Mutating a minibinder against a bacterial RNA 2',3'-cyclic phosphodiesterase

Target, bacterial RNA 2',3'-cyclic phosphodiesterase: MRIFIAALLPQEIKKHIALYLDSIKDRVSGVKWESSEKLHITLKFLGDIKDSKLSKIDDKLTSSTLGKSKIKLRLSNFGGFPSLYRPKILYVGFSESPAIVDLQHTIDSGLQEIGFERDKRKFIPHVTIGRVKSKFKITAPLPIIEEKIFSIETIAVVRSFMDNRGSEYENLSVYQLK

Starting minibinder: HERRYRMSAEARALLKELFARAARERGLVMDDNNEEAMEDFAGPEEVDEDEMEEIEDFLERHATPEEIAEFRRLLQ

Here is the predicted structure of the unmutated complex.
């Protein structure tokens, strides 16, 4: 099964992003937008995992999140990769937050102990909001998304699988921050 | 007159490697969705002039002169 570790977004933040996307989608062509239910922050992608590893992953996520405080984030404007003018991936970012970077490093370190390779680069949190599937065009200036300050309260081990609608997600386990 | 370019397996492999490197430098995790974006960008065996312009713009931003020269040799 394919697994990633995510920070889950509060429902109000998913709704905020979804409303912004609705307000701009008639000005932007060529994009397959993410549904609000799928919006998240990926902390670490694990790839194909044998079911027998799930209990070890759960143990490490439990210890990595135990006693950790909720993480305050501030939503910032959206971006594009490889660039905003010719993107393949569209995302929203956040103002600097050492706390989510520290949590990601703790999780990354814990998972290394059970055989997952460390990411050597600094973690930069983001939410993927769309993927360019045909010719990308912006036909009118886009408003800046309204900044929101909120807290990350839940970390999850997420199963990714394909169905007739594309990627689907199932939370296998969740871990509450305090 | 729309020109089309053949993308050798070696050219596609180099472009995929460079895409993945550039994504990681931006903090983008190469999950299934970002791997799909990589395949959409770098996987086609044939590209048109608009697609080649996107590739060239990408190479100018994210590749060394040596990597650009290697890519051009591999387009052959």
């Amino acid at each position: 099964m394919r697994i990633f570790i995510a920070a889950l977004l509060p429902q109000e933040i998913k709704k905020h992003i979804a409303l912004y996307l609705d307000s701009i989608k008639d000005r932007v062509s060529g994009v397959k937008w993410e549904s609000s239910e799928k919006l998240h922050i990926t902390l670490k992608f694990l790839g194909d995992i044998k079911d027998s590893k799930l209990s070890k992953i759960d143990d490490k996520l439990t210890s990595s999140t135990l006693g950790k405080s909720k993480i305050k984030l501030r939503l910032s404007n959206f971006g594009g990769f490889p660039s905003l003018y010719r993107p393949k991936i569209l995302y929203v970012g956040f103002s600097e937050s050492p706390a989510i970077v520290d949590l990601q490093h703790t999780i990354d370190s814990g998972l290394q102990e059970i055989g997952f390779e460390r990411d050597k680069r600094k973690f930069i949190p983001h939410v993927t909001i769309g993927r360019v599937k045909s010719k990308f065009k912006i036909t009118a200036p886009l408003p800046i998304i309204e900044e929101k300050i909120f807290s990350i309260e839940t970390i999850a081990v997420v199963r990714s699988f394909m169905d007739n609608r594309g990627s689907e997600y199932e939370n296998l386990s969740v871990y509450q921050l305090k | 007159h729309e020109r089309r370019y053949r993308m050798s397996a070696e050219a596609r492999a180099l472009l995929k490697e460079l895409f993945a490197r550039a994504a990681r430098e931006r903090g983008l995790v190469m999950d299934d969705n970002n791997e799909e974006a990589m395949e959409d960008f770098a996987g086609p065996e044939e590209v048109d002039e608009d697609e080649m312009e996107e590739i060239e713009d990408f190479l100018e931003r994210h590749a060394t002169p040596e990597e650009i020269a290697e890519f051009r040799r591999l387009l052959q």

All structures and binding changes described here are a computational model's predictions, not experimental observations.

The first step combined D31Y, N33Y and R61Y, and was predicted to bind far worse than the start. In the binder, loop residue Asp31 had rested against target Phe45, helix 2 residue Asn33 had touched target Arg131 and hydrogen-bonded to Tyr169, and helix 3 residue Arg61 had met target Ser83. The bulky tyrosines may have crowded these sites, but the model found no reliable pose to show it. The start remained the working design.

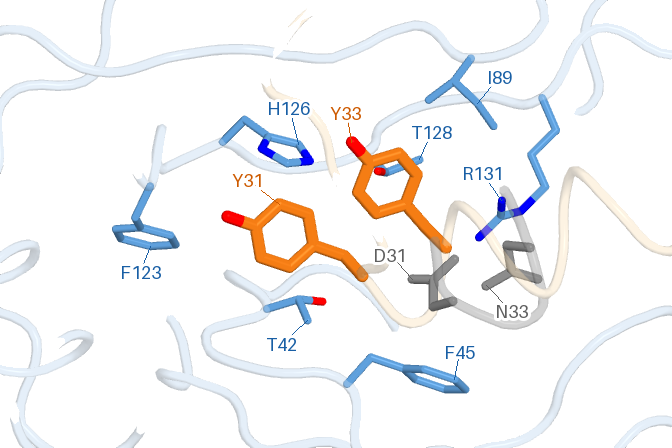
N33Y and D31Y near target Phe45, Thr128 and Arg131, with old side chains gray, new ones orange and target residues blue. Throughout, dashed lines are the polar contacts of just the one model drawn; a bond that most other predictions lack is treated as absent in the text.

Next came R26K, M30Q and D31Q, which the calculation strongly disfavored. Binder Arg26, in helix 1, had lain against target Phe81 and hydrogen-bonded to Tyr91 and the Pro82 backbone, while binder Met30 only grazed target Phe45. The variant could not be placed with confidence, so it was dropped with no single cause identified.

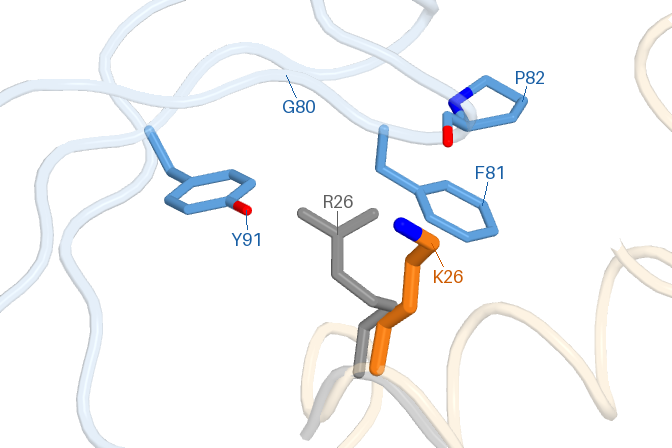
R26K laid onto the earlier design's pose, beside target Phe81, Pro82 and Tyr91.

With R24S and V29I, the modelled interface improved. In helix 1, Ser24 kept contact with target Arg121 without the positive charge that Arg24 had held close to it. In the binder's loop, the slightly larger Ile29 retained valine's contacts with target Thr42 and Phe45 and also reached Leu43 and Phe123. Less repulsion, fuller hydrophobic packing or both could explain the gain. This became the working design.

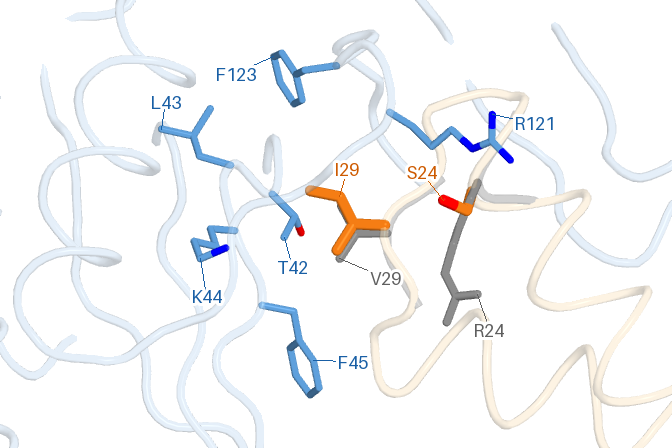
V29I and R24S with target Thr42, Leu43, Phe45, Arg121 and Phe123.

The combination of L28A, F41Y and R61K was much less likely to bind, by the model, and was discarded. The binder's loop residue Leu28 had sat against target Phe81 and His126, its helix 2 residue Phe41 against Lys88, and its Arg61 only lightly against Ser83. Alanine would plausibly leave a gap beside the aromatic rings, though no dependable pose emerged to check this.

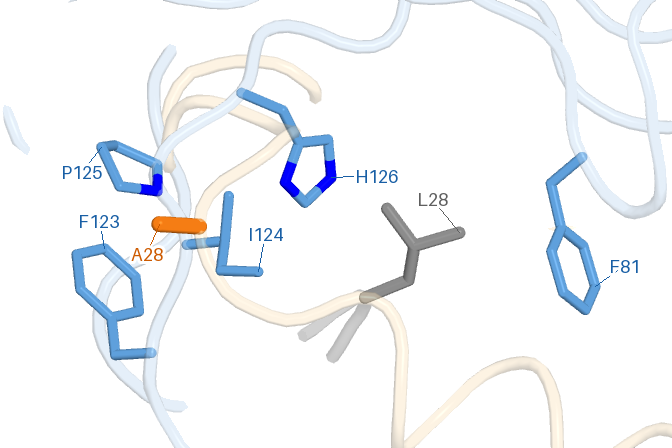
L28A laid onto the earlier design's pose, near target Phe81 and His126.

The following step paired R26E with E54R and was predicted to be deleterious. Binder Glu26 still touched target Phe81 but lacked arginine's hydrogen bonds to Tyr91 and the backbone of Gly80 and Pro82. In helix 3, Arg54 turned a salt bridge with target Lys88 into a meeting of positive charges, beside the equally basic Arg86. That reversal was a plausible cause, although it was not tested alone. Neither mutation was kept.

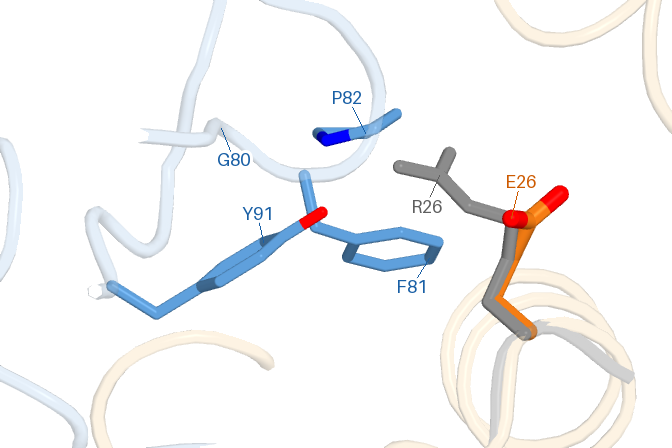
R26E beside target Gly80, Phe81, Pro82 and Tyr91.

A11L, R21K and R26Q, all in helix 1, were together predicted to bind better. Binder positions 11 and 21 had no lasting target contact before or after. Gln26 stayed against target Phe81 and gave up the same hydrogen bonds as Glu26 had, suggesting that they were dispensable. Elsewhere, binder His62 gained a hydrogen bond to the target's Pro82 backbone, and binder Asp32 and Arg61 settled against Arg2 and Ser83. The contacts did not reveal which mutation helped, and all three entered the working design.

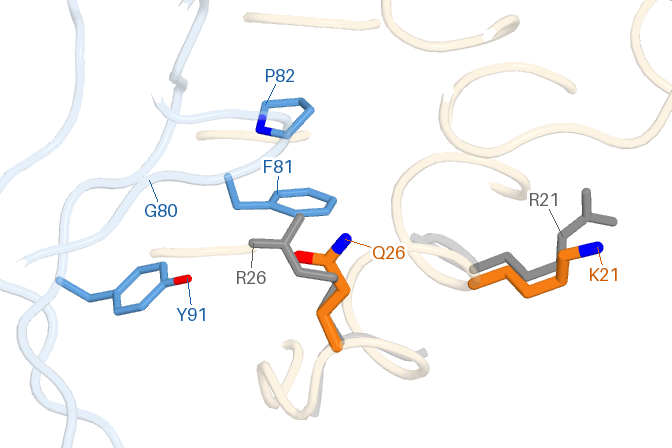
R26Q and R21K, with target Gly80, Phe81, Pro82 and Tyr91.

A20P on its own was predicted to be strongly deleterious and was rejected. Binder Ala20 had no persistent target contact, yet the variant lost any trustworthy pose. Proline cannot donate a helical backbone hydrogen bond, so it probably disturbed helix 1, whose neighboring Phe19, Ala22 and Ala23 covered target Phe81.

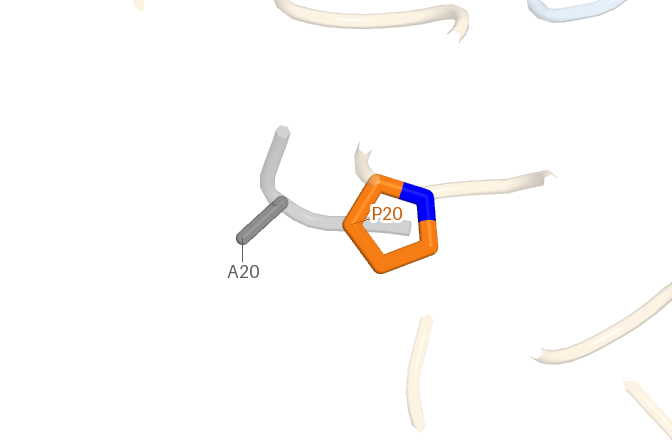
A20P, with no target residue close enough to be drawn.

A step with L28F, M30Q and F58Y gave a variant predicted to bind far worse. Binder Leu28 had by then nestled among target Phe81, Tyr91 and His126, Met30 still just brushed Phe45, and Phe58 in helix 3 lay on target Pro82. A larger ring at 28 or an added hydroxyl at 58 may have fitted poorly, but the pose was too uncertain to say. The working design stood.

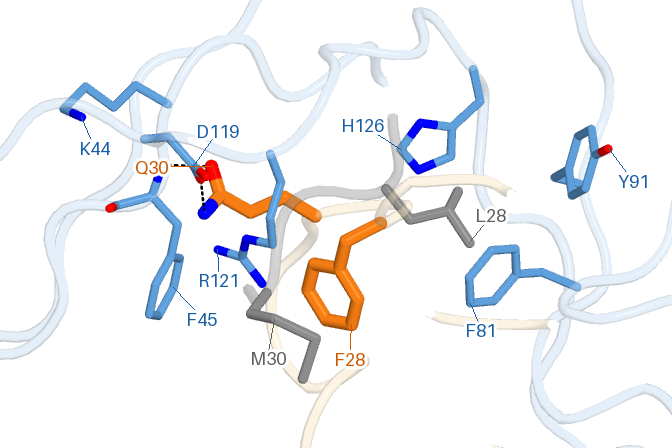
L28F and M30Q with target Phe45, Phe81, Tyr91 and His126.

The single mutation N34M, in helix 2, was favored by the calculation. Asparagine had touched target Ile89, whereas the longer, nonpolar methionine reached Phe81 as well, probably a better match for this hydrophobic patch. The binder's Gly27 also gained a backbone-to-backbone hydrogen bond with target Ile124, and its Asn33 and Ala37 met Thr128 and Lys88. Some contacts went, including the salt bridge from binder Glu36 to target Lys133. Met34 joined the working design.

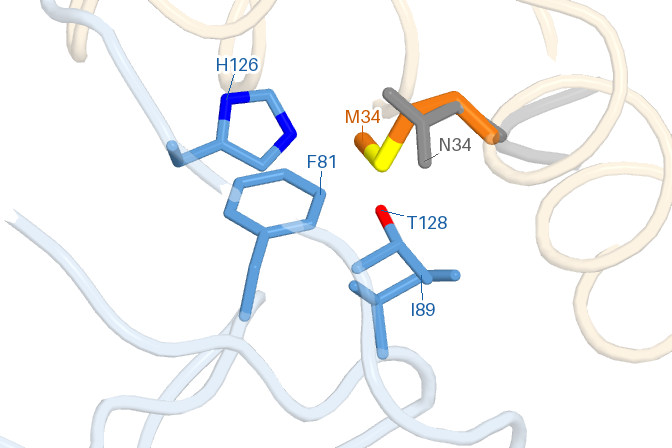
N34M with target Phe81, Ile89, His126 and Thr128.

When E53W and F58N were made in helix 3, the modelled interface deteriorated sharply. Binder Trp53 leaned on target Arg86 but could not form glutamate's salt bridge. Asn58 still touched target Pro82, though with a small polar group in place of a ring, and binder Arg61 left Ser83. Either mutation could have been costly, and both were set aside.

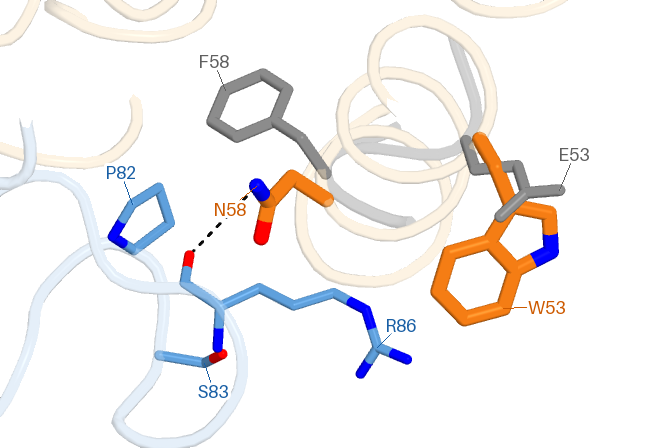
F58N and E53W with target Pro82, Ser83 and Arg86.

F58I alone was predicted to bind worse and was not adopted. Isoleucine kept contact with target Pro82, but the binder lost Phe19's contact with that proline, His62's hydrogen bond to its backbone and Asp57's contact with Arg86. Being hydrophobic was apparently not enough, and the flat phenyl ring may have helped seat its neighbors.

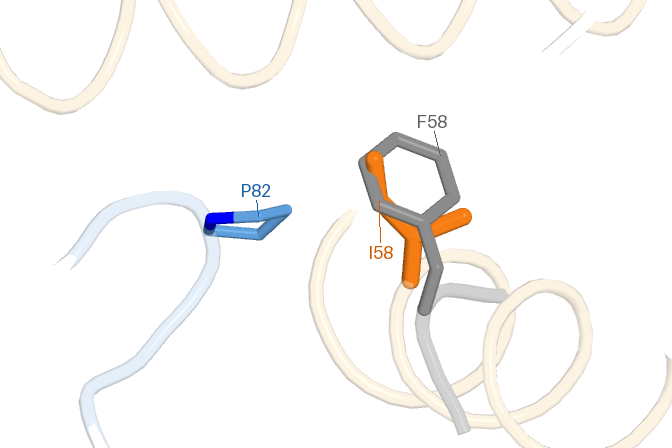
F58I beside target Pro82.

D31S made the design less likely to bind, by the model. In the working design, binder Asp31 hydrogen-bonded to target Thr42 and lay against Phe45, while the shorter serine hardly reached either. New contacts from binder Asn33 to target Glu34 and from binder Glu35 to target Phe45 seemingly did not compensate, so aspartate stayed.

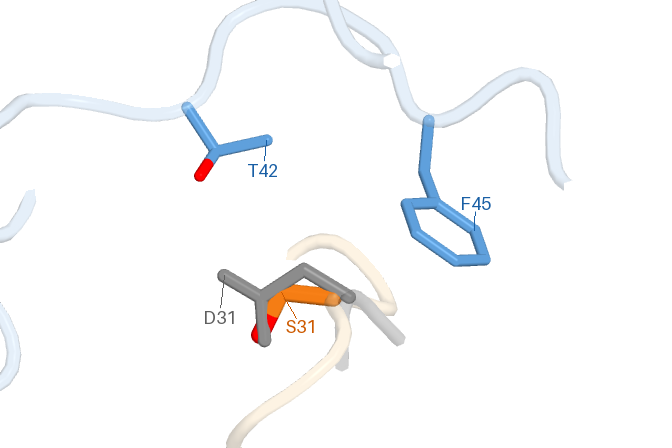
D31S beside target Thr42 and Phe45.

Together, L28Q, D31E and E36Q were heavily disfavored by the calculation, and the binder took a different pose. There, binder Gln28 touched target Phe81 and Ile89 and hydrogen-bonded to His126 and Thr128. Binder Glu31 traded target Thr42 and Phe45 for a hydrogen bond to Ser167, and Gln36 in helix 2 lost glutamate's salt bridge to target Arg131. The new hydrogen bonds apparently did not offset the rearrangement, and the variant was dropped.

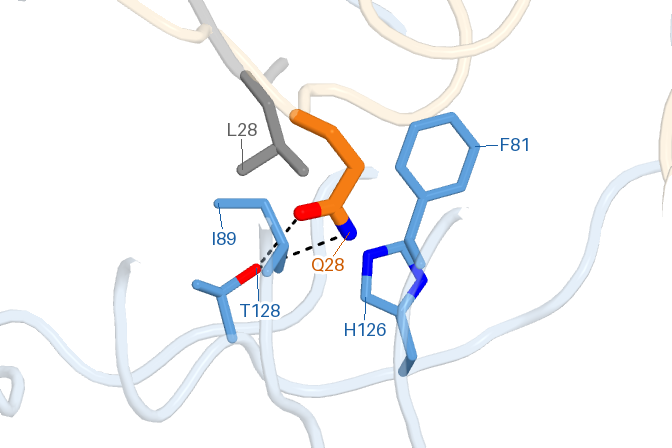
L28Q near target Phe81, Ile89, His126 and Thr128, with the old binder laid onto the new pose.

G27A with D40L was predicted to bind much worse. In the binder's loop, Ala27 touched target Ile124 but lacked glycine's backbone hydrogen bond to it, perhaps because that geometry needed glycine's flexibility. In helix 2, Leu40 gave up a salt bridge to target Lys133 and only skimmed Val132. Although binder Glu36 took over that bridge, the pair was not carried forward.

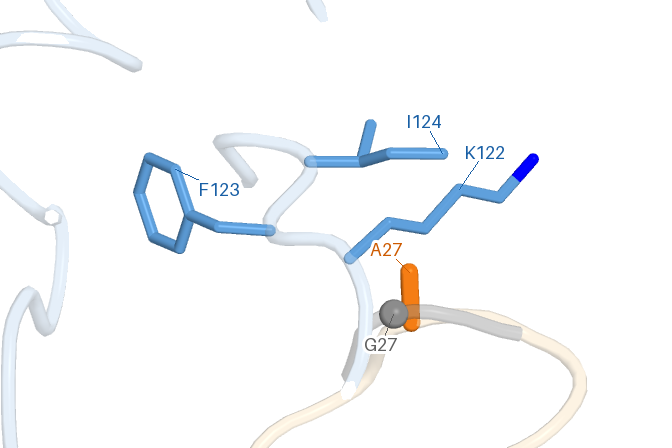
G27A beside target Lys122, Phe123 and Ile124.

E36R was predicted to be roughly neutral. Binder Arg36 replaced the salt bridge to target Arg131 with a like-charge contact, but reached Met162 and hydrogen-bonded to Ser167 and the Gly166 backbone. Binder Asp40 also formed a bridge to Arg131, so gains and losses may have cancelled. The working design kept Glu36.

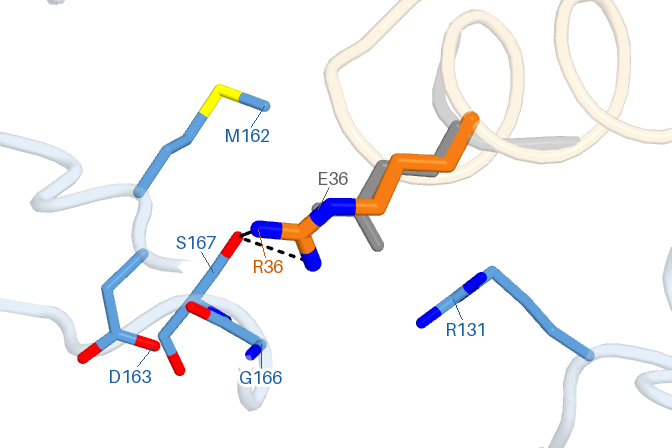
E36R with target Arg131, Met162, Gly166 and Ser167.

The best design overall was therefore the one reached with N34M, carrying A11L, R21K, R24S, R26Q, V29I and N34M. It was predicted to bind far better than the start, with a confidently modelled interface.

Final minibinder: HERRYRMSAELRALLKELFAKAASEQGLIMDDNMEEAMEDFAGPEEVDEDEMEEIEDFLERHATPEEIAEFRRLLQ

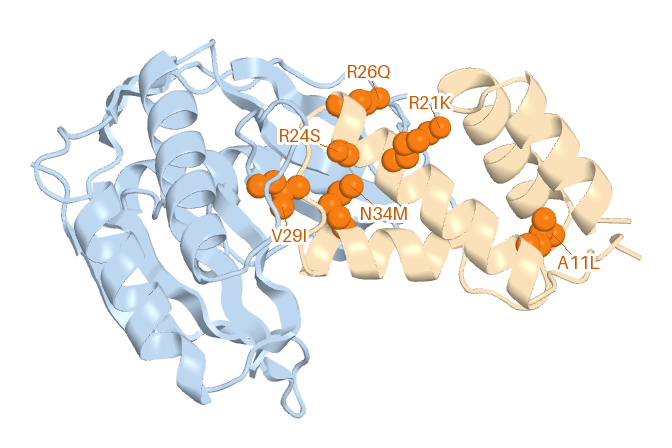
The whole final complex, with the target pale blue, the binder pale orange and side chains that differ from the start as orange spheres.

For this target, the predictions favored a hydrophobic center around its Phe81, Pro82 and Ile89, covered by binder Phe19, Ala22, Ala23, Leu28, Met34 and Phe58. The clearest evidence, from single mutations, supported a long nonpolar side chain at 34, phenylalanine over isoleucine at 58 and aspartate over serine at 31, facing target Thr42 and Phe45. Combined mutations suggested keeping leucine at 28 and glycine at 27, with isoleucine at 29 reaching target Leu43 and Phe123, and uncharged residues at 24 and 26.

Around that center, the favored design met the target's basic residues with acids: Glu25 at Arg121, Asp32 and Glu35 at Arg2, Asp40 at Lys133, Asp50 at Lys135, Glu53 at Arg86 and Glu54 at Lys88. Not all were tested, and position 36 tolerated either charge. The predictions argued against proline within helix 1 and, less certainly because other mutations came along, against resizing Leu28, making it polar or removing the acids at 40, 53 and 54.